Nanobody variants against a transposase zinc-ribbon protein

Target, a transposase zinc-ribbon domain-containing protein from Alphaproteobacteria: MKIHPSITPERVEEAVEREQRSLDNPGFCVHCGAEAEGVEPDARKYECESCGEPGVYGASELLIMIVL

Starting binder, a nanobody (VHH): EVQLLESGGGEVQPGGSLRLSCAASGFTISDYRMSWYRQAPGKQREWVSTILFSGFAVYAESVKGRFTISRDNAKNTLYLQMSSLRAEDTAVYYCAKIDLPPVLEIGSATHYWGQGTLVTVKP

A model of the two together, with the target as the first chain:
Amino acid sequence: MKIHPSITPERVEEAVEREQRSLDNPGFCVHCGAEAEGVEPDARKYECESCGEPGVYGASELLIMIVL
Amino acid sequence: EVQLLESGGGEVQPGGSLRLSCAASGFTISDYRMSWYRQAPGKQREWVSTILFSGFAVYAESVKGRFTISRDNAKNTLYLQMSSLRAEDTAVYYCAKIDLPPVLEIGSATHYWGQGTLVTVKP
Repeated sequence: MKIHPSITPERVEEAVEREQRSLDNPGFCVHCGAEAEGVEPDARKYECESCGEPGVYGASELLIMIVL
Repeated sequence: EVQLLESGGGEVQPGGSLRLSCAASGFTISDYRMSWYRQAPGKQREWVSTILFSGFAVYAESVKGRFTISRDNAKNTLYLQMSSLRAEDTAVYYCAKIDLPPVLEIGSATHYWGQGTLVTVKP
């Protein structure tokens, strides 16, 4: 699966650190690179409010997919 | 030559504890993302935990609060402290060095695996 190039390993990792240290629930749209909030950590293919594609993943889910 | 040697596995009662070690050679562990994975017989490999460059640790939900990943940079060794062990934790545990490309694509991570150490939690 291709990921929008603005979503770097460092960006995903920073989001996961924030999620684990706070009440924030960040996610990313893999199609357009937009960051979203209120995304369940295990979310897959949620609708992106920016581009409309079903590309939003929770930050933790995306990290797991990247390292797996 | 990159080498990873896991140790510390064994049999343990439910609720027990074990500490796994992963001695690394051929590279400096603090320069890389280091992870633990596990594989139960007949099942797919499961991610357990990753320690990031900063030393920040992330965990699979199934082990959060029970397992702690850490490293000792002077000994070039990765650890997994396991507590409150359950039967479903029975698996061969692998440490891995992880290389990620600068432009991410799912399935493009490069893994350098150890040989594994068996953890058996008795019924």

The site on the target comprises its N-terminal segment, a helix bearing Glu10, Glu13, Glu17 and Gln20, and a hydrophobic stretch from Leu62 to Leu68. Numbering runs sequentially along each chain and follows no antibody scheme. All structures and binding outcomes here are computed, with no experiment behind them. Each variant is built on and compared with the template, the best design so far.

1. What does p.Arg33Leu + p.Phe56Val do? Binder Arg33 forms salt bridges with target Glu10 and Glu13, while binder Phe56 rests against target Glu17 and Gln20. Prediction: Modelled affinity is about the same, so the template stays. Leu33 loses the bridges and only grazes target Leu63 and Val67, whereas Val56 keeps the ring's partners. Opposing effects may cancel.

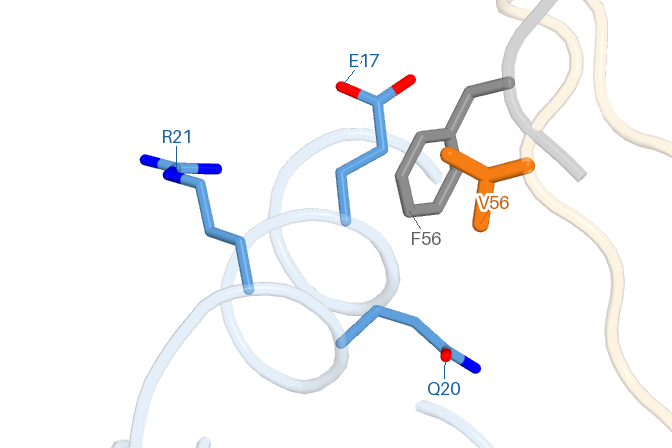
Replacement p.Phe56Val, with the old side chain in gray, the new in orange, and target Glu17, Gln20 and Arg21 in blue. In every panel, a dashed line is a polar contact in that particular model; only those that persist from model to model count as bonds in the text.

2. How does p.Ser54Leu + p.Tyr59Trp fare? In the binder's CDR2, Ser54 hydrogen-bonds to target Glu17, and Tyr59 has no lasting target contact. Prediction: The modelled interface holds level, and neither replacement is kept. Leu54 brushes target Glu13, and Trp59 remains unengaged. New packing elsewhere may offset the lost hydrogen bond.

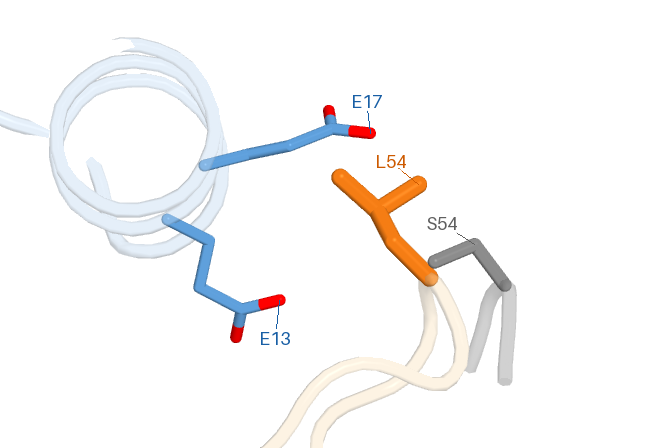
Replacement p.Ser54Leu beside target Glu13 and Glu17.

3. What follows from p.Phe56Val + p.Ile106Leu? Phe56 meets target Glu17 and Gln20. In CDR3, Ile106 lies against target Met1, Ile3, Met65 and Ile66, sharing a backbone hydrogen bond with Met1. Prediction: This variant is predicted to bind more tightly and becomes the template. Both new residues retain those contacts, and the backbone of binder Ala57 gains a hydrogen bond to target Gln20. The smaller valine may let CDR2 settle closer.

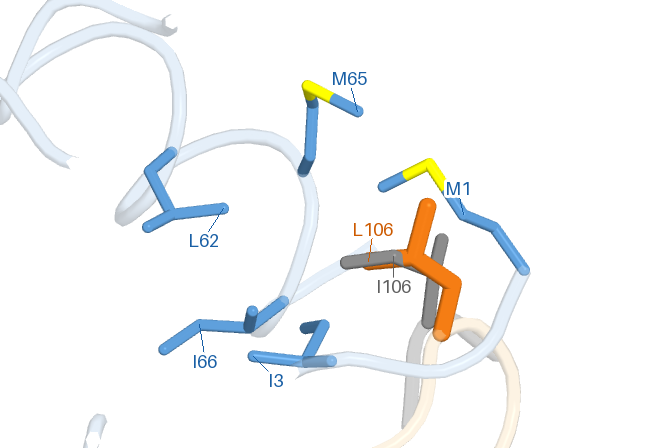
Replacement p.Ile106Leu among target Met1, Ile3, Leu62, Met65 and Ile66.

4. What about p.Ala109Tyr? Ala109, in CDR3, just reaches target Ile66. Prediction: Computed affinity is lower, so alanine stays. The tyrosine packs against Ile66, but binder His111 loses its hydrogen bond to the backbone of target Leu68. The ring's bulk perhaps displaces the neighboring stretch of loop.

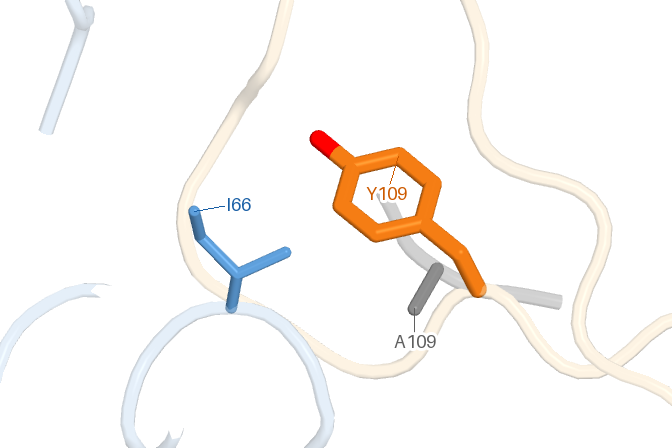
Replacement p.Ala109Tyr next to target Ile66.

5. What happens with p.Leu106Ile? Binder Leu106 touches target Met1, Ile3, Met65 and Ile66. Prediction: The reversal is predicted to bind about as well, and the template keeps leucine. Isoleucine makes the same contacts, backbone bond included. Since this variant differs from the start only by Val56, that replacement probably supplies most of the gain in variant 3.

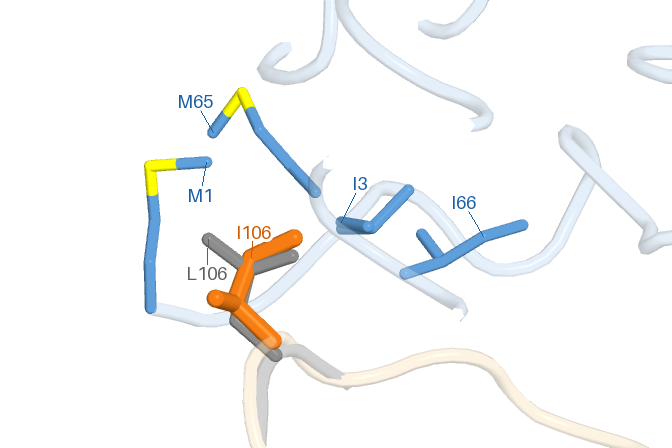
Replacement p.Leu106Ile with target Met1, Ile3, Met65 and Ile66.

6. How does p.Leu52Phe + p.Gly107Asn compare? Leu52 in CDR2 contacts target Glu13 and Leu63, while Gly107 in CDR3 has no stable partner. Prediction: The modelled interface improves, and both replacements are carried forward. Phe52 additionally reaches target Val67, and Asn107 forms a backbone-to-backbone hydrogen bond with target Met65. Binder Thr50 also meets Val67. Fuller packing and a better anchored loop could both contribute.

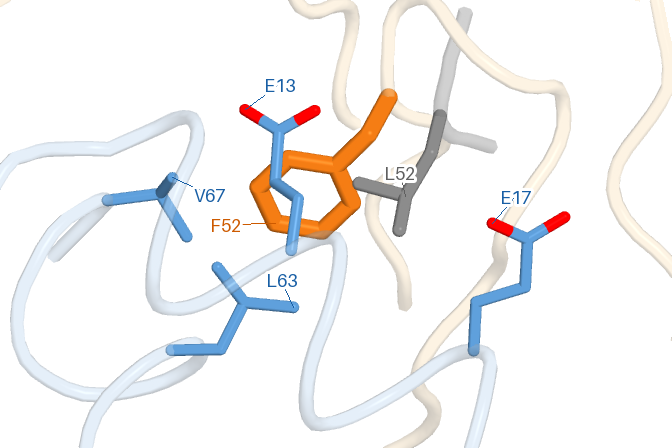
Replacement p.Leu52Phe near target Glu13, Glu17, Leu63 and Val67.

7. What is the effect of p.His111Pro? His111, late in CDR3, hydrogen-bonds to the backbone of target Val67. Prediction: The variant is predicted to bind more weakly and is dropped. Pro111 makes no persistent target contact. Proline cannot donate a hydrogen bond and restricts the backbone, either of which could explain the loss.

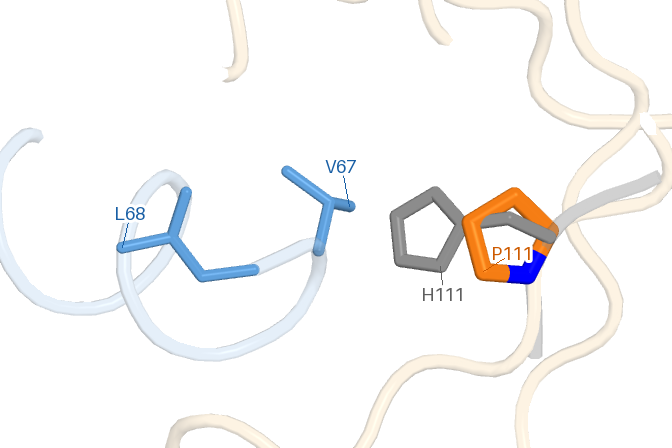
Replacement p.His111Pro beside target Val67 and Leu68.

8. What comes of p.Phe52Leu + p.Leu106Ile? Binder Phe52 touches target Glu13, Leu63 and Val67. Binder Leu106 now contacts target Ile3, Tyr57 and Met65 and bonds to the Met1 backbone. Prediction: Expected affinity is lower, leaving the template in place. Leu52 misses Val67, and Ile106 packs against Met1, Ile3 and Met65 without the backbone bond. As p.Leu106Ile alone is neutral in variant 5, losing the ring is the likelier cause, though the template has since changed.

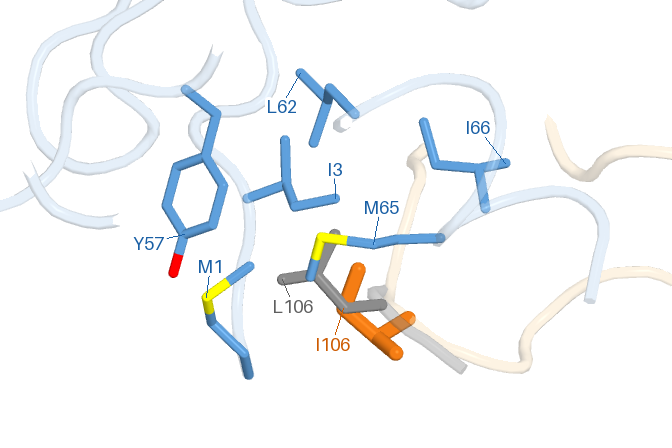
Replacement p.Leu106Ile among target Met1, Ile3, Tyr57, Leu62, Met65 and Ile66.

9. What does p.Phe53Leu do? Phe53, in CDR2, only skims target Glu13. Prediction: The design is predicted to bind better, and Leu53 joins the template. Leucine makes equally little contact, but neighboring binder Ser54 now hydrogen-bonds to Glu13 through both backbone and side chain. The benefit appears indirect, perhaps through a small adjustment of the loop.

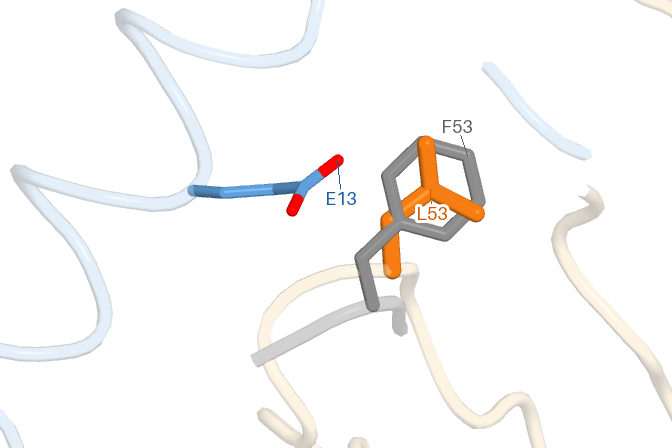
Replacement p.Phe53Leu next to target Glu13.

10. How does p.Leu106Asp fare? Binder Leu106 sits against target Ile3, Tyr57 and Met65, its backbone bonded to Met1. Prediction: The modelled interface deteriorates sharply, so leucine remains. Asp106 contacts only Met1, and binder Ser54 loses its bonds to target Glu13. A short, charged side chain is probably costly to bury in this hydrophobic patch.

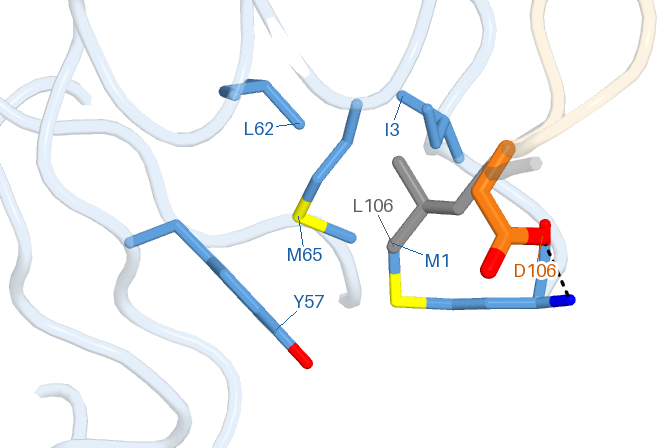
Replacement p.Leu106Asp with target Met1, Ile3, Tyr57, Leu62 and Met65.

11. What about p.Arg33Met? Arg33, in CDR1, pairs with target Glu10 and Glu13 and leans on Pro9 and Val67. Prediction: Computed affinity is far lower, and arginine is retained. Met33 merely brushes target Leu63 and Val67. The lost salt bridges are the likely cause. Variant 1 tolerates their loss, so their value may depend on the surrounding interface, or Val56 may mask the cost there.

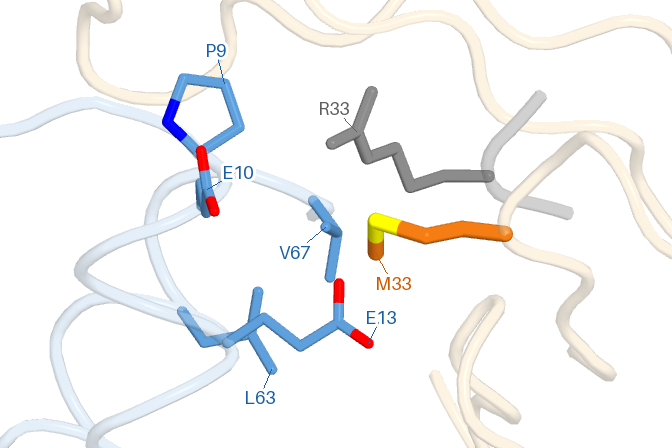
Replacement p.Arg33Met near target Pro9, Glu10, Glu13, Leu63 and Val67.

12. What happens with p.Thr50Leu? Thr50, in CDR2, rests on target Val67. Prediction: This variant is predicted to bind much more weakly and is set aside. Leu50 meets target Leu63 instead, while binder Phe52 loses target Val67 and binder Trp47 loses target Leu68. The larger side chain seems to disturb a closely fitted cluster.

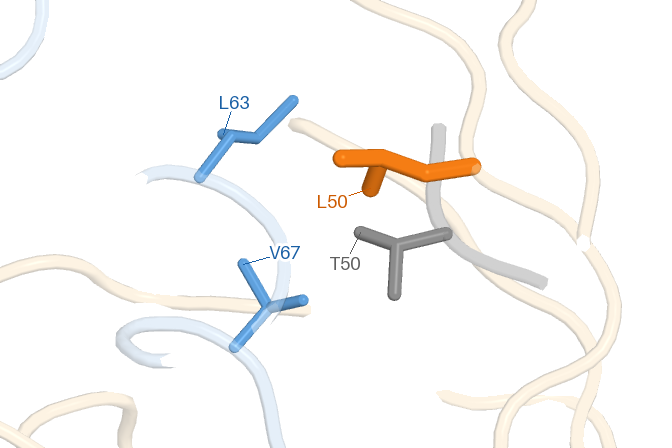
Replacement p.Thr50Leu beside target Leu63 and Val67.

13. What follows from p.Thr50Ser + p.Glu105Arg? Binder Thr50 touches target Val67, and Glu105 in CDR3 lies along target Met1 and Lys2. Prediction: The design is predicted to bind far worse, and the template stands. The binder cannot be placed reliably, so contacts offer no explanation. Losing threonine's methyl group or bringing positive charge near target Lys2 might each be responsible.

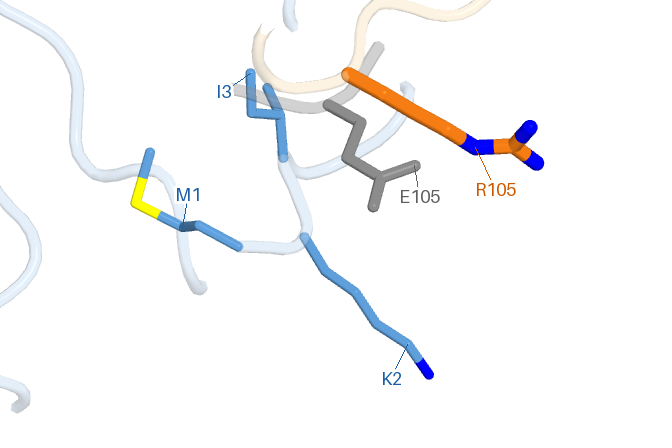
Replacement p.Glu105Arg with target Met1, Lys2 and Ile3.

14. How does p.Phe52Leu + p.Asn107Gly compare? Binder Phe52 spans target Glu13, Leu63 and Val67, and binder Asn107 shares a backbone bond with target Met65. Prediction: The modelled interface deteriorates, so neither reversal is kept. Leu52 holds only Glu13 and Leu63, and Gly107 disengages, possibly because glycine loosens the loop. This mirrors variant 6 without separating the two effects.

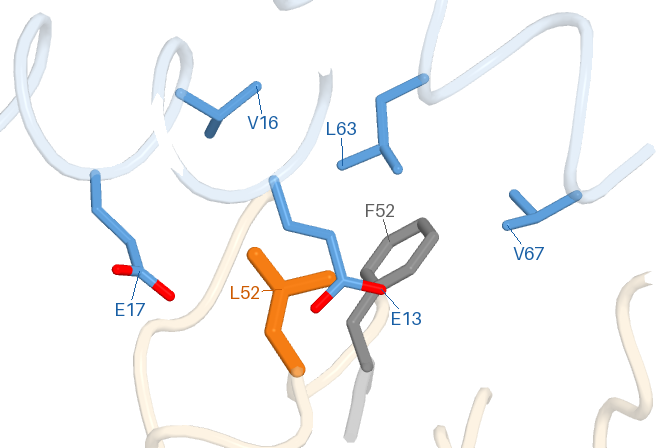
Replacement p.Phe52Leu among target Glu13, Val16, Glu17, Leu63 and Val67.

15. What is the effect of p.Val103Gln + p.Asn107Gln? In CDR3, Val103 grazes target Ile3, and Asn107 bonds to the backbone of target Met65. Prediction: Expected affinity is essentially unchanged, and the template stays. Gln103 contacts target Lys2 and hydrogen-bonds to the Ile3 backbone. Gln107 keeps the backbone bond and adds packing with target Met65 and Leu68. The cost of ordering flexible side chains may cancel these additions.

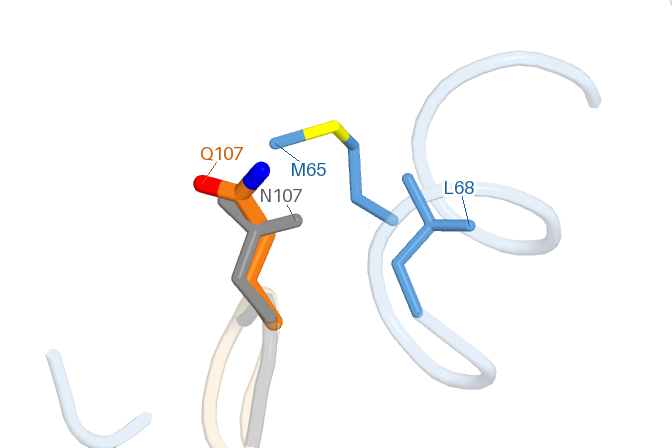
Replacement p.Asn107Gln beside target Met65 and Leu68.

16. What comes of p.Val56Tyr + p.Ala57Leu? Binder Val56 now touches target Val16 and Glu17, and the backbone of binder Ala57 bonds to target Gln20. Prediction: Modelled affinity is much lower, and the pair is discarded. Tyr56 lies against target Val16, Gln20 and Leu63, Leu57 has no lasting contact, and binder Ser54 loses its bonds to target Glu13. Added bulk at either position may push CDR2 out of place.

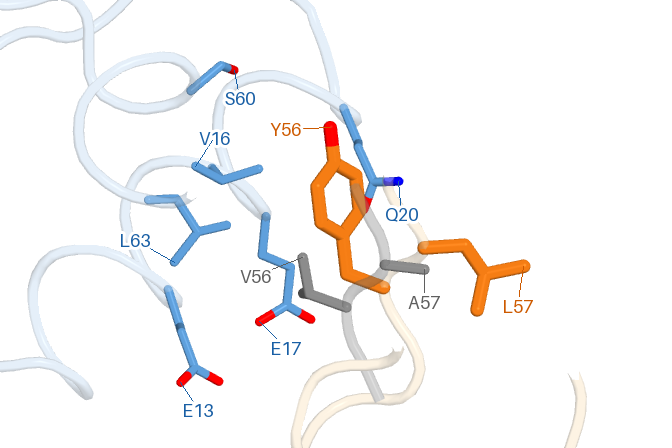
Replacements p.Val56Tyr + p.Ala57Leu near target Glu13, Val16, Glu17, Gln20, Ser60 and Leu63.

The best design overall is variant 9, carrying p.Leu52Phe + p.Phe53Leu + p.Phe56Val + p.Ile106Leu + p.Gly107Asn. It is predicted to bind far better than the start, with moderate confidence in its modelled interface.

Final binder: EVQLLESGGGEVQPGGSLRLSCAASGFTISDYRMSWYRQAPGKQREWVSTIFLSGVAVYAESVKGRFTISRDNAKNTLYLQMSSLRAEDTAVYYCAKIDLPPVLELNSATHYWGQGTLVTVKP

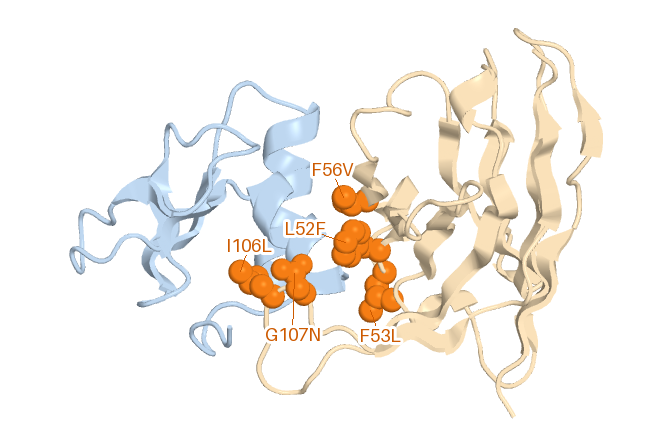
The final complex, with the target pale blue, the binder pale orange and side chains that differ from the start as orange spheres.

What does this target want from a binder? The predictions favor Arg33 opposite the target's Glu10 and Glu13, and a snug fit of binder Thr50 and Phe52 around target Val67. Elsewhere in CDR2 they favor modest sizes, with Leu53, Ser54, Val56 and Ala57 allowing hydrogen bonds to the target helix. In CDR3 they favor leucine or isoleucine at 106 for the patch around target Ile3 and Met65, asparagine or glutamine at 107, and Ala109 and His111 beside the target's C-terminus. They disfavor aspartate at 106, proline at 111, methionine at 33, and extra bulk at 50, at 109, or at 56 and 57 together.